User: The target is a STAS domain-containing protein from Actinomadura.

Target sequence: MNPIPARDTRTGPSGSKFAGRMDHKVVALRGEIDIATTPALRERLNDALGSRARSPRRLIIDLSGVTFCDASGLALLIGTQRRARLLGTRVSLVAPRSQVVKLLQITGLRRSLTVHATLTTAINEQPSTTTKSAQGVRRVPSARAQPPSAG

Starting binder: MFFLFFFFSSSSKARKKILKYMRKILKNGKFTEKEIKKLRELFEPFKKKTGMPDEEVEIMFDIAIKYLRYELKEQKKKKN

Backbone model:
């Protein structure tokens, strides 16, 4: 168990001059995300993204401790995702409150971010092909459907 | 409901003006180029006063526009 993925930095794609690229990095945010707190949070998120040579493959933003997030907070999250994309880093959210998820949905921004209910699920996410969206499920962007169940 | 998302933070005068105007749009049901232009003007001071990156202010503006369109469409469904 040990060893550990957390050490991925050294076991990155071996044979690569930049073999130190981490598989993921977790940033846990807490409390309120609003105009007063976003400057410091932006610095934390940018630090986690790092530079081109040191960016993780995935940035996981754990929102389970977040009690409030307004439009400025959402703008921070989306802005972070855009900066991450330029670095080749995928962004996932963990446990955002339903209000945040709903706003992402109605603005069409939900497709830009992966959302997980738990940190464990986010860390264990496989490349899109292996677990196949969780069980061959047709949880395709339920927009189509309705079927779903979704509801 | 989730429109209260914009009500939770009222720490600045600029934000209060934006929220007040958005409520007016939803009450009147009128959302044309005129309202969009006015709303953009209300967001401009945000860039100068808050230290927020211009990109994030633009994202906030885009969110406001999409939220208003969504809510107005929902209001229309209820009337029909």
């Amino acid at each position: 168990m040990n060893p550990i993925p957390a050490r991925d930095t050294r076991t990155g794609p071996s044979g690569s001059k930049f073999a130190g690229r981490m598989d993921h990095k977790v940033v846990a945010l807490r409390g309120e995300i609003d105009i007063a707190t976003t400057p410091a949070l932006r610095e934390r998120l940018n630090d986690a993204l790092g530079s081109r040579a040191r960016s993780p493959r995935r940035l996981i933003i754990d929102l389970s401790g977040v009690t409030f997030c307004d439009a400025s907070g959402l703008a921070l999250l989306i802005g972070t995702q855009r900066r991450a994309r330029l670095l080749g880093t995928r962004v996932s959210l963990v446990a955002p409150r339903s209000q945040v998820v709903k706003l992402l949905q109605i603005t069409g921004l939900r497709r830009s971010l992966t959302v997980h209910a738990t940190l464990t699920t986010a860390i264990n996410e496989q490349p899109s092909t292996t677990t196949k969206s969780a069980q061959g499920v047709r949880r395709v962007p339920s927009a189509r459907a309705q079927p779903p169940s979704a509801g | 409901m989730f429109f209260l998302f914009f009500f939770f933070s009222s720490s600045s005068k600029a934000r209060k003006k934006i929220l007040k105007y958005m409520r007016k749009i939803l009450k009147n049901g009128k959302f044309t180029e005129k309202e969009i232009k006015k709303l953009r003007e209300l967001f401009e001071p945000f860039k100068k006063k808050t230290g927020m990156p211009d990109e994030e202010v633009e994202i906030m503006f885009d969110i406001a526009i999409k939220y208003l369109r969504y809510e107005l469409k929902e209001q229309k469904k209820k009337k029909n």

Advisor: All structures and binding outcomes here come from computational prediction, not measurement.

User: What do the binder replacements E56→P and K66→R do?

Advisor: This candidate underperforms the start in silico. In the binder's fourth helix, E56 forms salt bridges with target R42 and R83 and rests against A75 and L76. Proline loses the bridges and may strain the helix. Binder R66 keeps lysine's hydrogen bond to the target T107 backbone, so position 56 is the likelier cause.

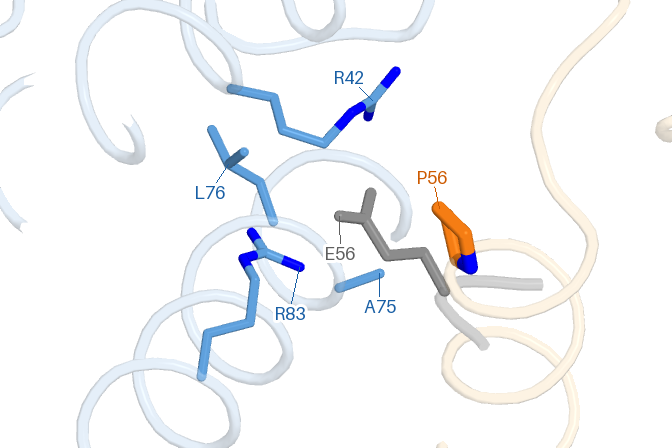
E56→P near target R42, A75, L76 and R83, with the old side chain gray, the new one orange and target residues blue. Only one of the repeated predictions is pictured each time, with dashes for its possible hydrogen bonds; the text goes by what most predictions agree on, which may be fewer bonds.

User: What about F6→V, F8→I, E56→Q and K66→M?

Advisor: They are expected to reduce affinity sharply. Q56 hydrogen-bonds to target R42 but lacks the charge for salt bridges, and M66 loses the bond to target T107. Both losses may matter, whereas binder positions 6 and 8 have little contact to lose.

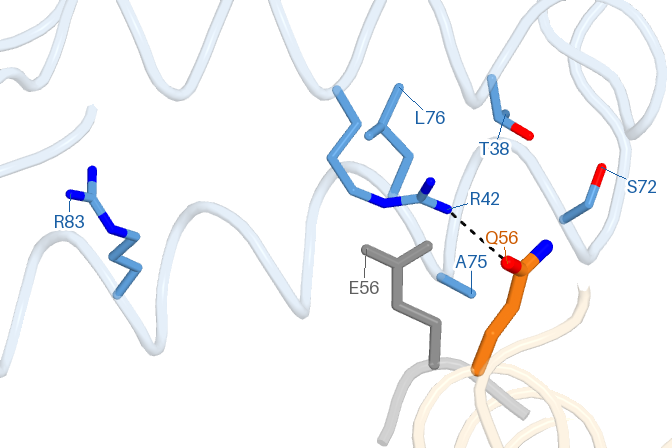
E56→Q near target R42, A75, L76 and R83.

User: And F2→H with F5→W, in the first helix?

Advisor: Predicted affinity is about unchanged, so the start remains the running best. Position 2 stays off the target, while the larger ring at 5 trades target A71 for F68.

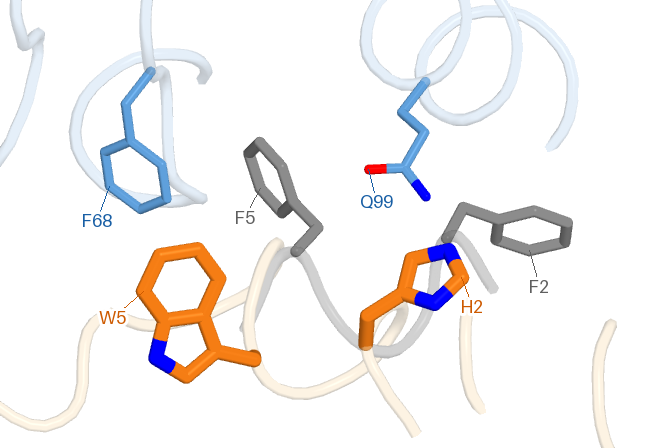
F5→W and F2→H near target F68 and Q99, with the old binder overlaid on the new pose.

User: How do S9→K and R15→E fare?

Advisor: The pair outperforms the start in silico and becomes the running best. In the loop after the first helix, S9 only touches target F68. Lysine keeps that contact and adds salt bridges to target E32 and D34, plus a backbone hydrogen bond to D70. Second-helix E15 gains contact with target I35, though it sits near the like-charged D70. The new polar bonds plausibly help, but neither replacement is tested alone.

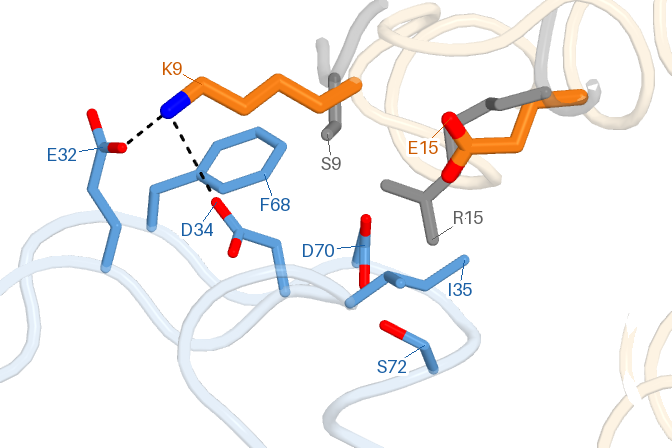
S9→K and R15→E near target E32, D34, I35, F68 and D70.

User: Building on that, what of F3→L, F6→M, P45→E and I63→L?

Advisor: The candidate ties with the running best in silico and is not kept. L3 retains target K102 but loses I106, and M6 retains Q99 and its backbone bond to A71 but loses F68. Position 45 makes no contact. In the fourth helix, L63 keeps target T107 but leaves L74, L103 and L109, apparently at little cost.

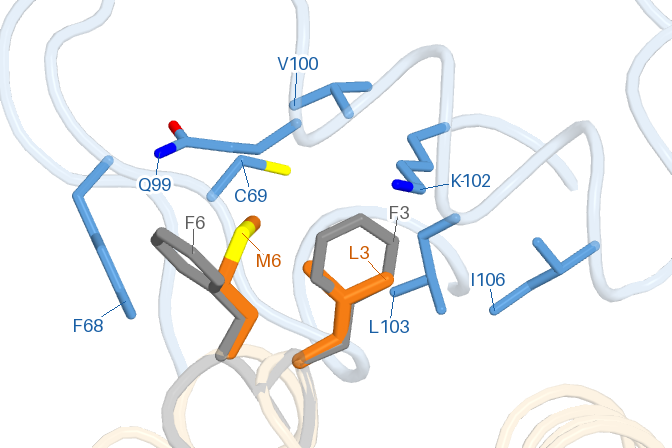
F6→M and F3→L near target F68, Q99, K102 and I106.

User: What happens with F7→Q and K9→F?

Advisor: Affinity is expected to fall. The pose shifts, and first-helix position 7 gives up its backbone bond to target A71, touching F68 instead. F9 loses all of lysine's contacts, as might be expected of a nonpolar ring beside an acidic loop. Either replacement could be responsible.

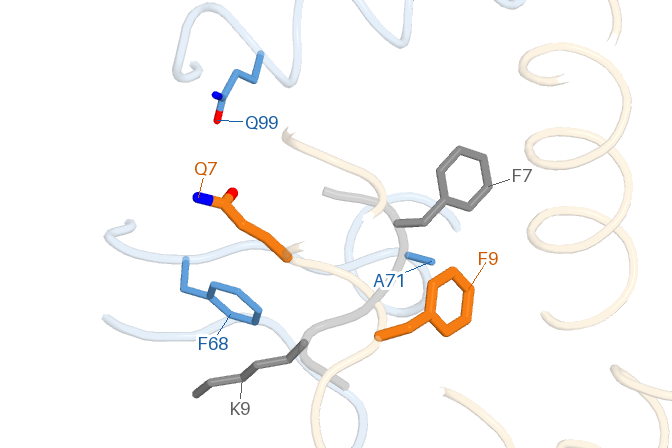
F7→Q and K9→F near target F68, A71 and Q99, with the old binder overlaid on the new pose.

User: And K9→S, S12→G, F46→L and K73→E?

Advisor: No clear change in affinity is expected, and the running best stays. S9 loses the salt bridges but hydrogen-bonds to target D34 and keeps the F68 and D70 contacts, suggesting that a neutral polar group can serve here. Third-helix L46 only grazes target I35, and positions 12 and 73 make no contact.

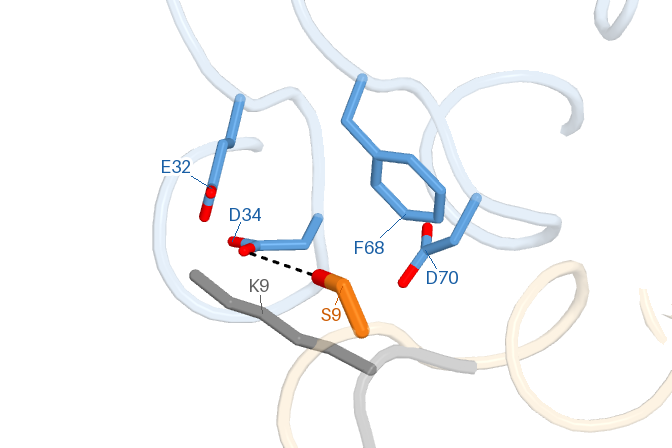
K9→S near target E32, D34, F68 and D70.

User: What do P53→L and R69→Q do?

Advisor: In silico they match the running best without displacing it. In the loop before the fourth helix, leucine leans on target R42 as proline does, and binder position 69 stays off the interface.

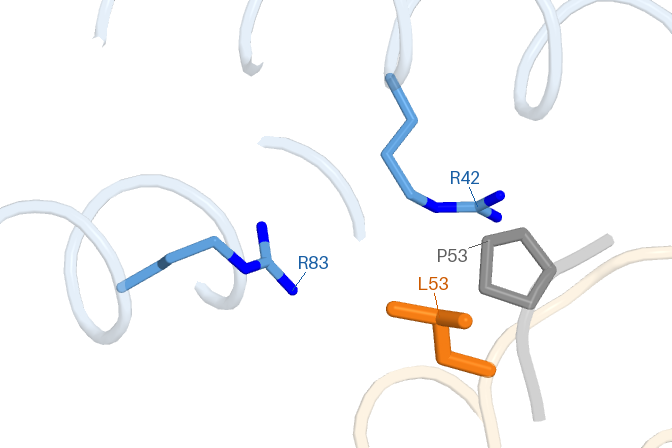
P53→L near target R42 and R83.

User: How about F7→L with E55→H?

Advisor: Predicted affinity holds level, so neither is kept. L7 preserves the backbone bond to target A71 and touches L103. H55 loses a salt bridge to target R83, so this fourth-helix charge seems dispensable.

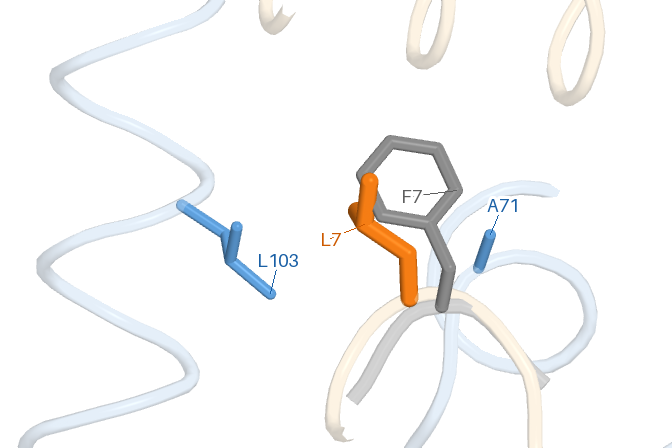
F7→L near target A71 and L103.

User: And E56→I with K76→Q?

Advisor: This candidate underperforms the running best in silico. Isoleucine touches target R42 and A75 but cannot pair with the arginines, and a new bridge from binder E55 to R42 apparently does not compensate. Binder position 76 makes no contact, which points to position 56.

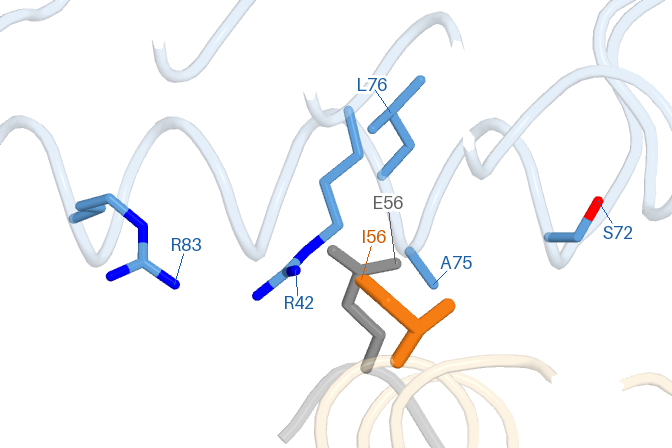
E56→I near target R42, A75, L76 and R83.

User: What comes of F6→M, F7→Y, E56→G and K73→N?

Advisor: A large reduction in affinity is expected. G56 has no side chain for the target arginines and may loosen its helix. M6 and Y7 still touch target Q99 and A71 respectively, but both lose their backbone bonds to A71. Position 73 remains out of contact. The damage may come from both regions.

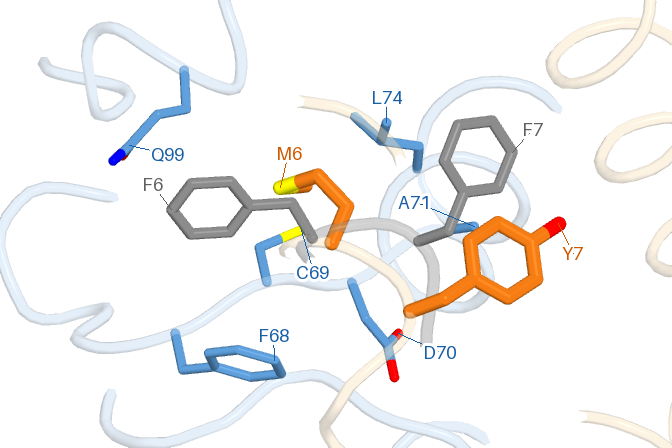
F6→M and F7→Y near target F68, A71 and Q99.

User: What about E56→N and R69→W?

Advisor: Together they underperform in silico. Shorter and uncharged, N56 keeps only target A75. Binder position 69 has no contact before or after, so the lost salt bridges are the likely explanation.

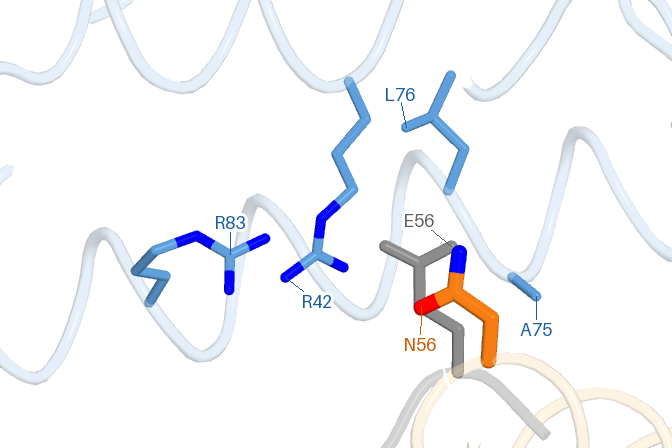
E56→N near target R42, A75, L76 and R83.

User: And K9→I with I59→F?

Advisor: These are expected to reduce affinity. I9 keeps target F68 but loses the polar bonds to E32, D34 and D70. Fourth-helix F59 retains target A75, I78 and R82 and adds G79. A nonpolar residue at 9 again looks unfavorable, though the ring's bulk could contribute.

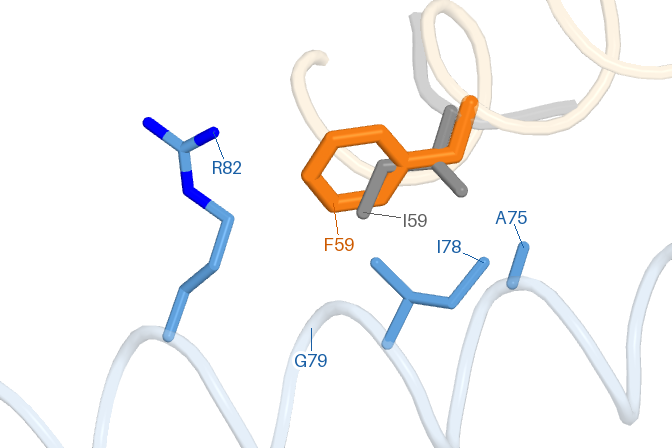
I59→F near target A75, I78, G79 and R82.

User: How do S10→G, S12→T, I63→M and Y67→L fare?

Advisor: They are expected to enhance affinity, and all carry forward into the new running best. M63 keeps target L74, T107 and L109 and exchanges L103 for A71; its flexible chain may fit this largely nonpolar patch better. Nearby, L67 only brushes target L103 and I106, as tyrosine does. Loop positions 10 and 12 make no contact, and binder K66 loses its bond to T107. No single replacement can take the credit.

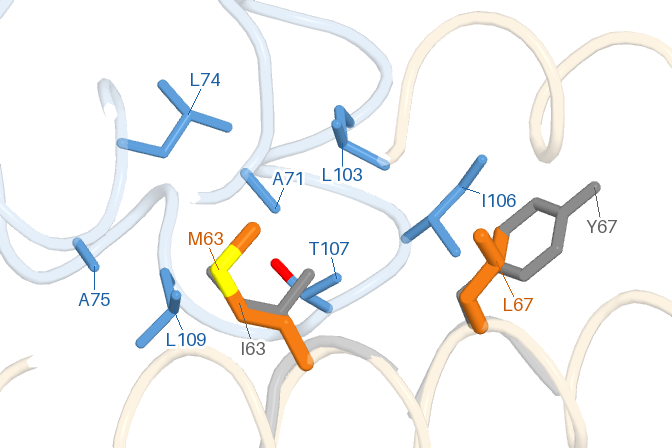
I63→M and Y67→L near target A71, L74, L103, I106, T107 and L109.

User: From there, what do F6→M and S11→D do?

Advisor: The candidate performs about equally in silico and is set aside. M6 touches target Q99 as phenylalanine does, and loop position 11 stays clear of the target.

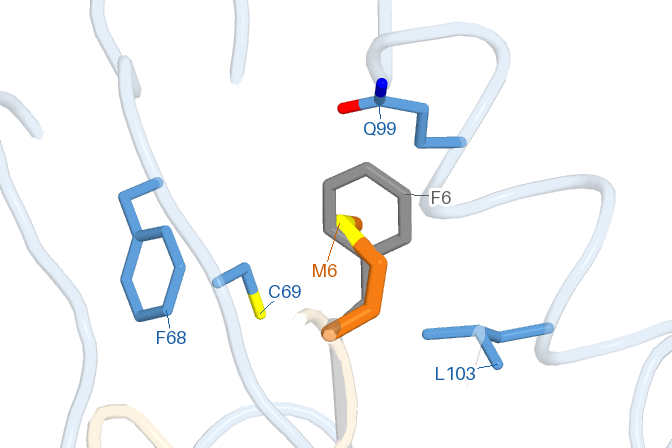
F6→M near target F68 and Q99.

User: And F3→L, F6→M, F8→M and M52→L?

Advisor: Affinity is expected to stay similar, leaving the running best in place. L3 and M6 preserve contact with target K102, I106 and Q99, so rings seem optional there. In the loops, M8 slips off target A71 and position 52 remains marginal. Binder E56 loses its bridge to R83 but keeps the one to R42.

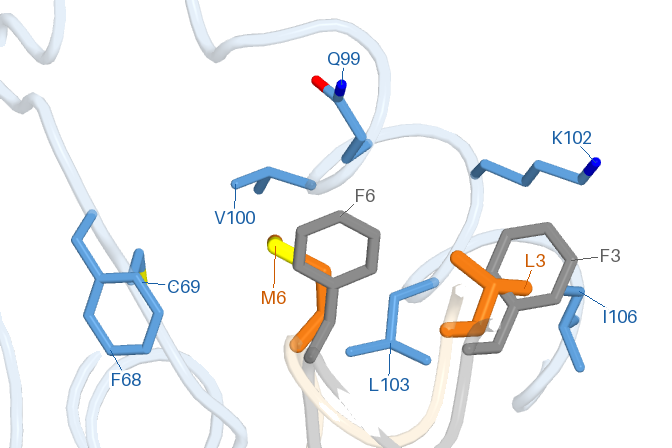
F6→M and F3→L near target Q99, K102 and I106.

User: What about F7→L with M60→R?

Advisor: The pair underperforms by a wide margin in silico. Fourth-helix M60 lies against target A71 and S72. Arginine adds A75 and a hydrogen bond to S72, but brings a bulky charged group among these small residues, while L7 loses its hold on A71. Since F7→L is tolerated in an earlier candidate, R60 is the stronger suspect.

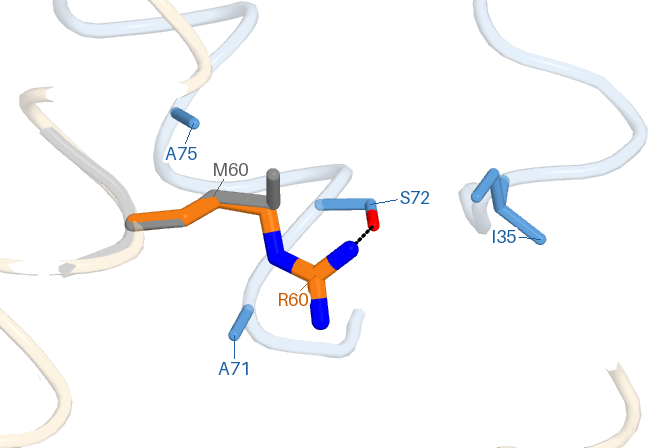
M60→R near target I35, A71, S72 and A75, with the old binder overlaid on the new pose.

User: And F3→W, K9→N, F46→I and I59→D?

Advisor: They come out even in silico and are not kept. N9 replaces the salt bridges with hydrogen bonds to target E32 and D34. D59 trades nonpolar contacts for a salt bridge to target R82, W3 adds target Q99, and I46 still touches I35.

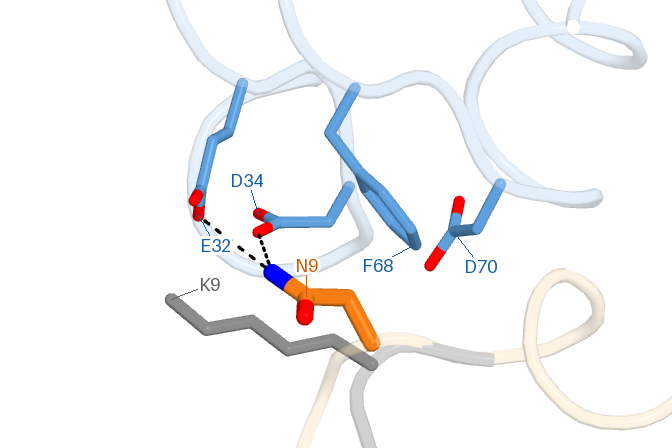
K9→N near target E32, D34, F68 and D70, with the old binder overlaid on the new pose.

User: Which design is best overall?

Advisor: The one carrying S9→K, S10→G, S12→T, R15→E, I63→M and Y67→L. It outperforms the start in silico, and its interface is predicted with confidence.

Final binder: MFFLFFFFKGSTKAEKKILKYMRKILKNGKFTEKEIKKLRELFEPFKKKTGMPDEEVEIMFDMAIKLLRYELKEQKKKKN

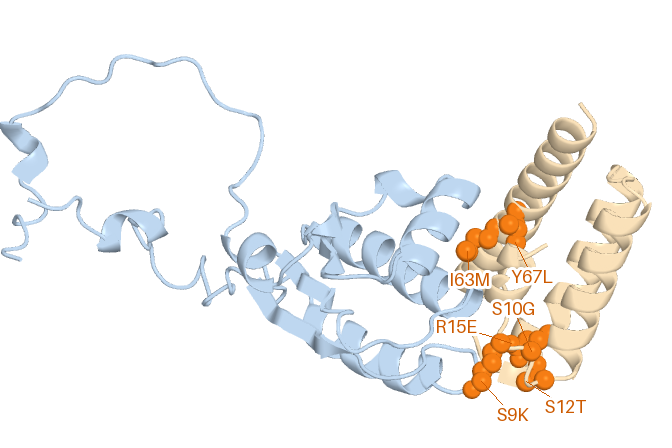
The whole final complex, with the target pale blue, the binder pale orange and side chains that differ from the start as orange spheres.

User: What does this target want from a binder?

Advisor: The predictions most consistently favor glutamate at binder position 56, facing target R42 and R83; every candidate replacing it underperforms, though each carries other replacements too. At 9 they favor a polar side chain for the target's acidic E32 and D34, with lysine, serine and asparagine all serving.

The best design also sets methionines at 60 and 63 against the target surface around A71, S72, L74 and L109, and bonds the backbone of position 7 to A71. Position 59 accepts isoleucine or an aspartate paired with target R82, and positions 3, 6, 46 and 53 tolerate other hydrophobic residues. The predictions argue against losing the charge at 56, placing a nonpolar residue at 9 and, more tentatively, putting arginine at 60.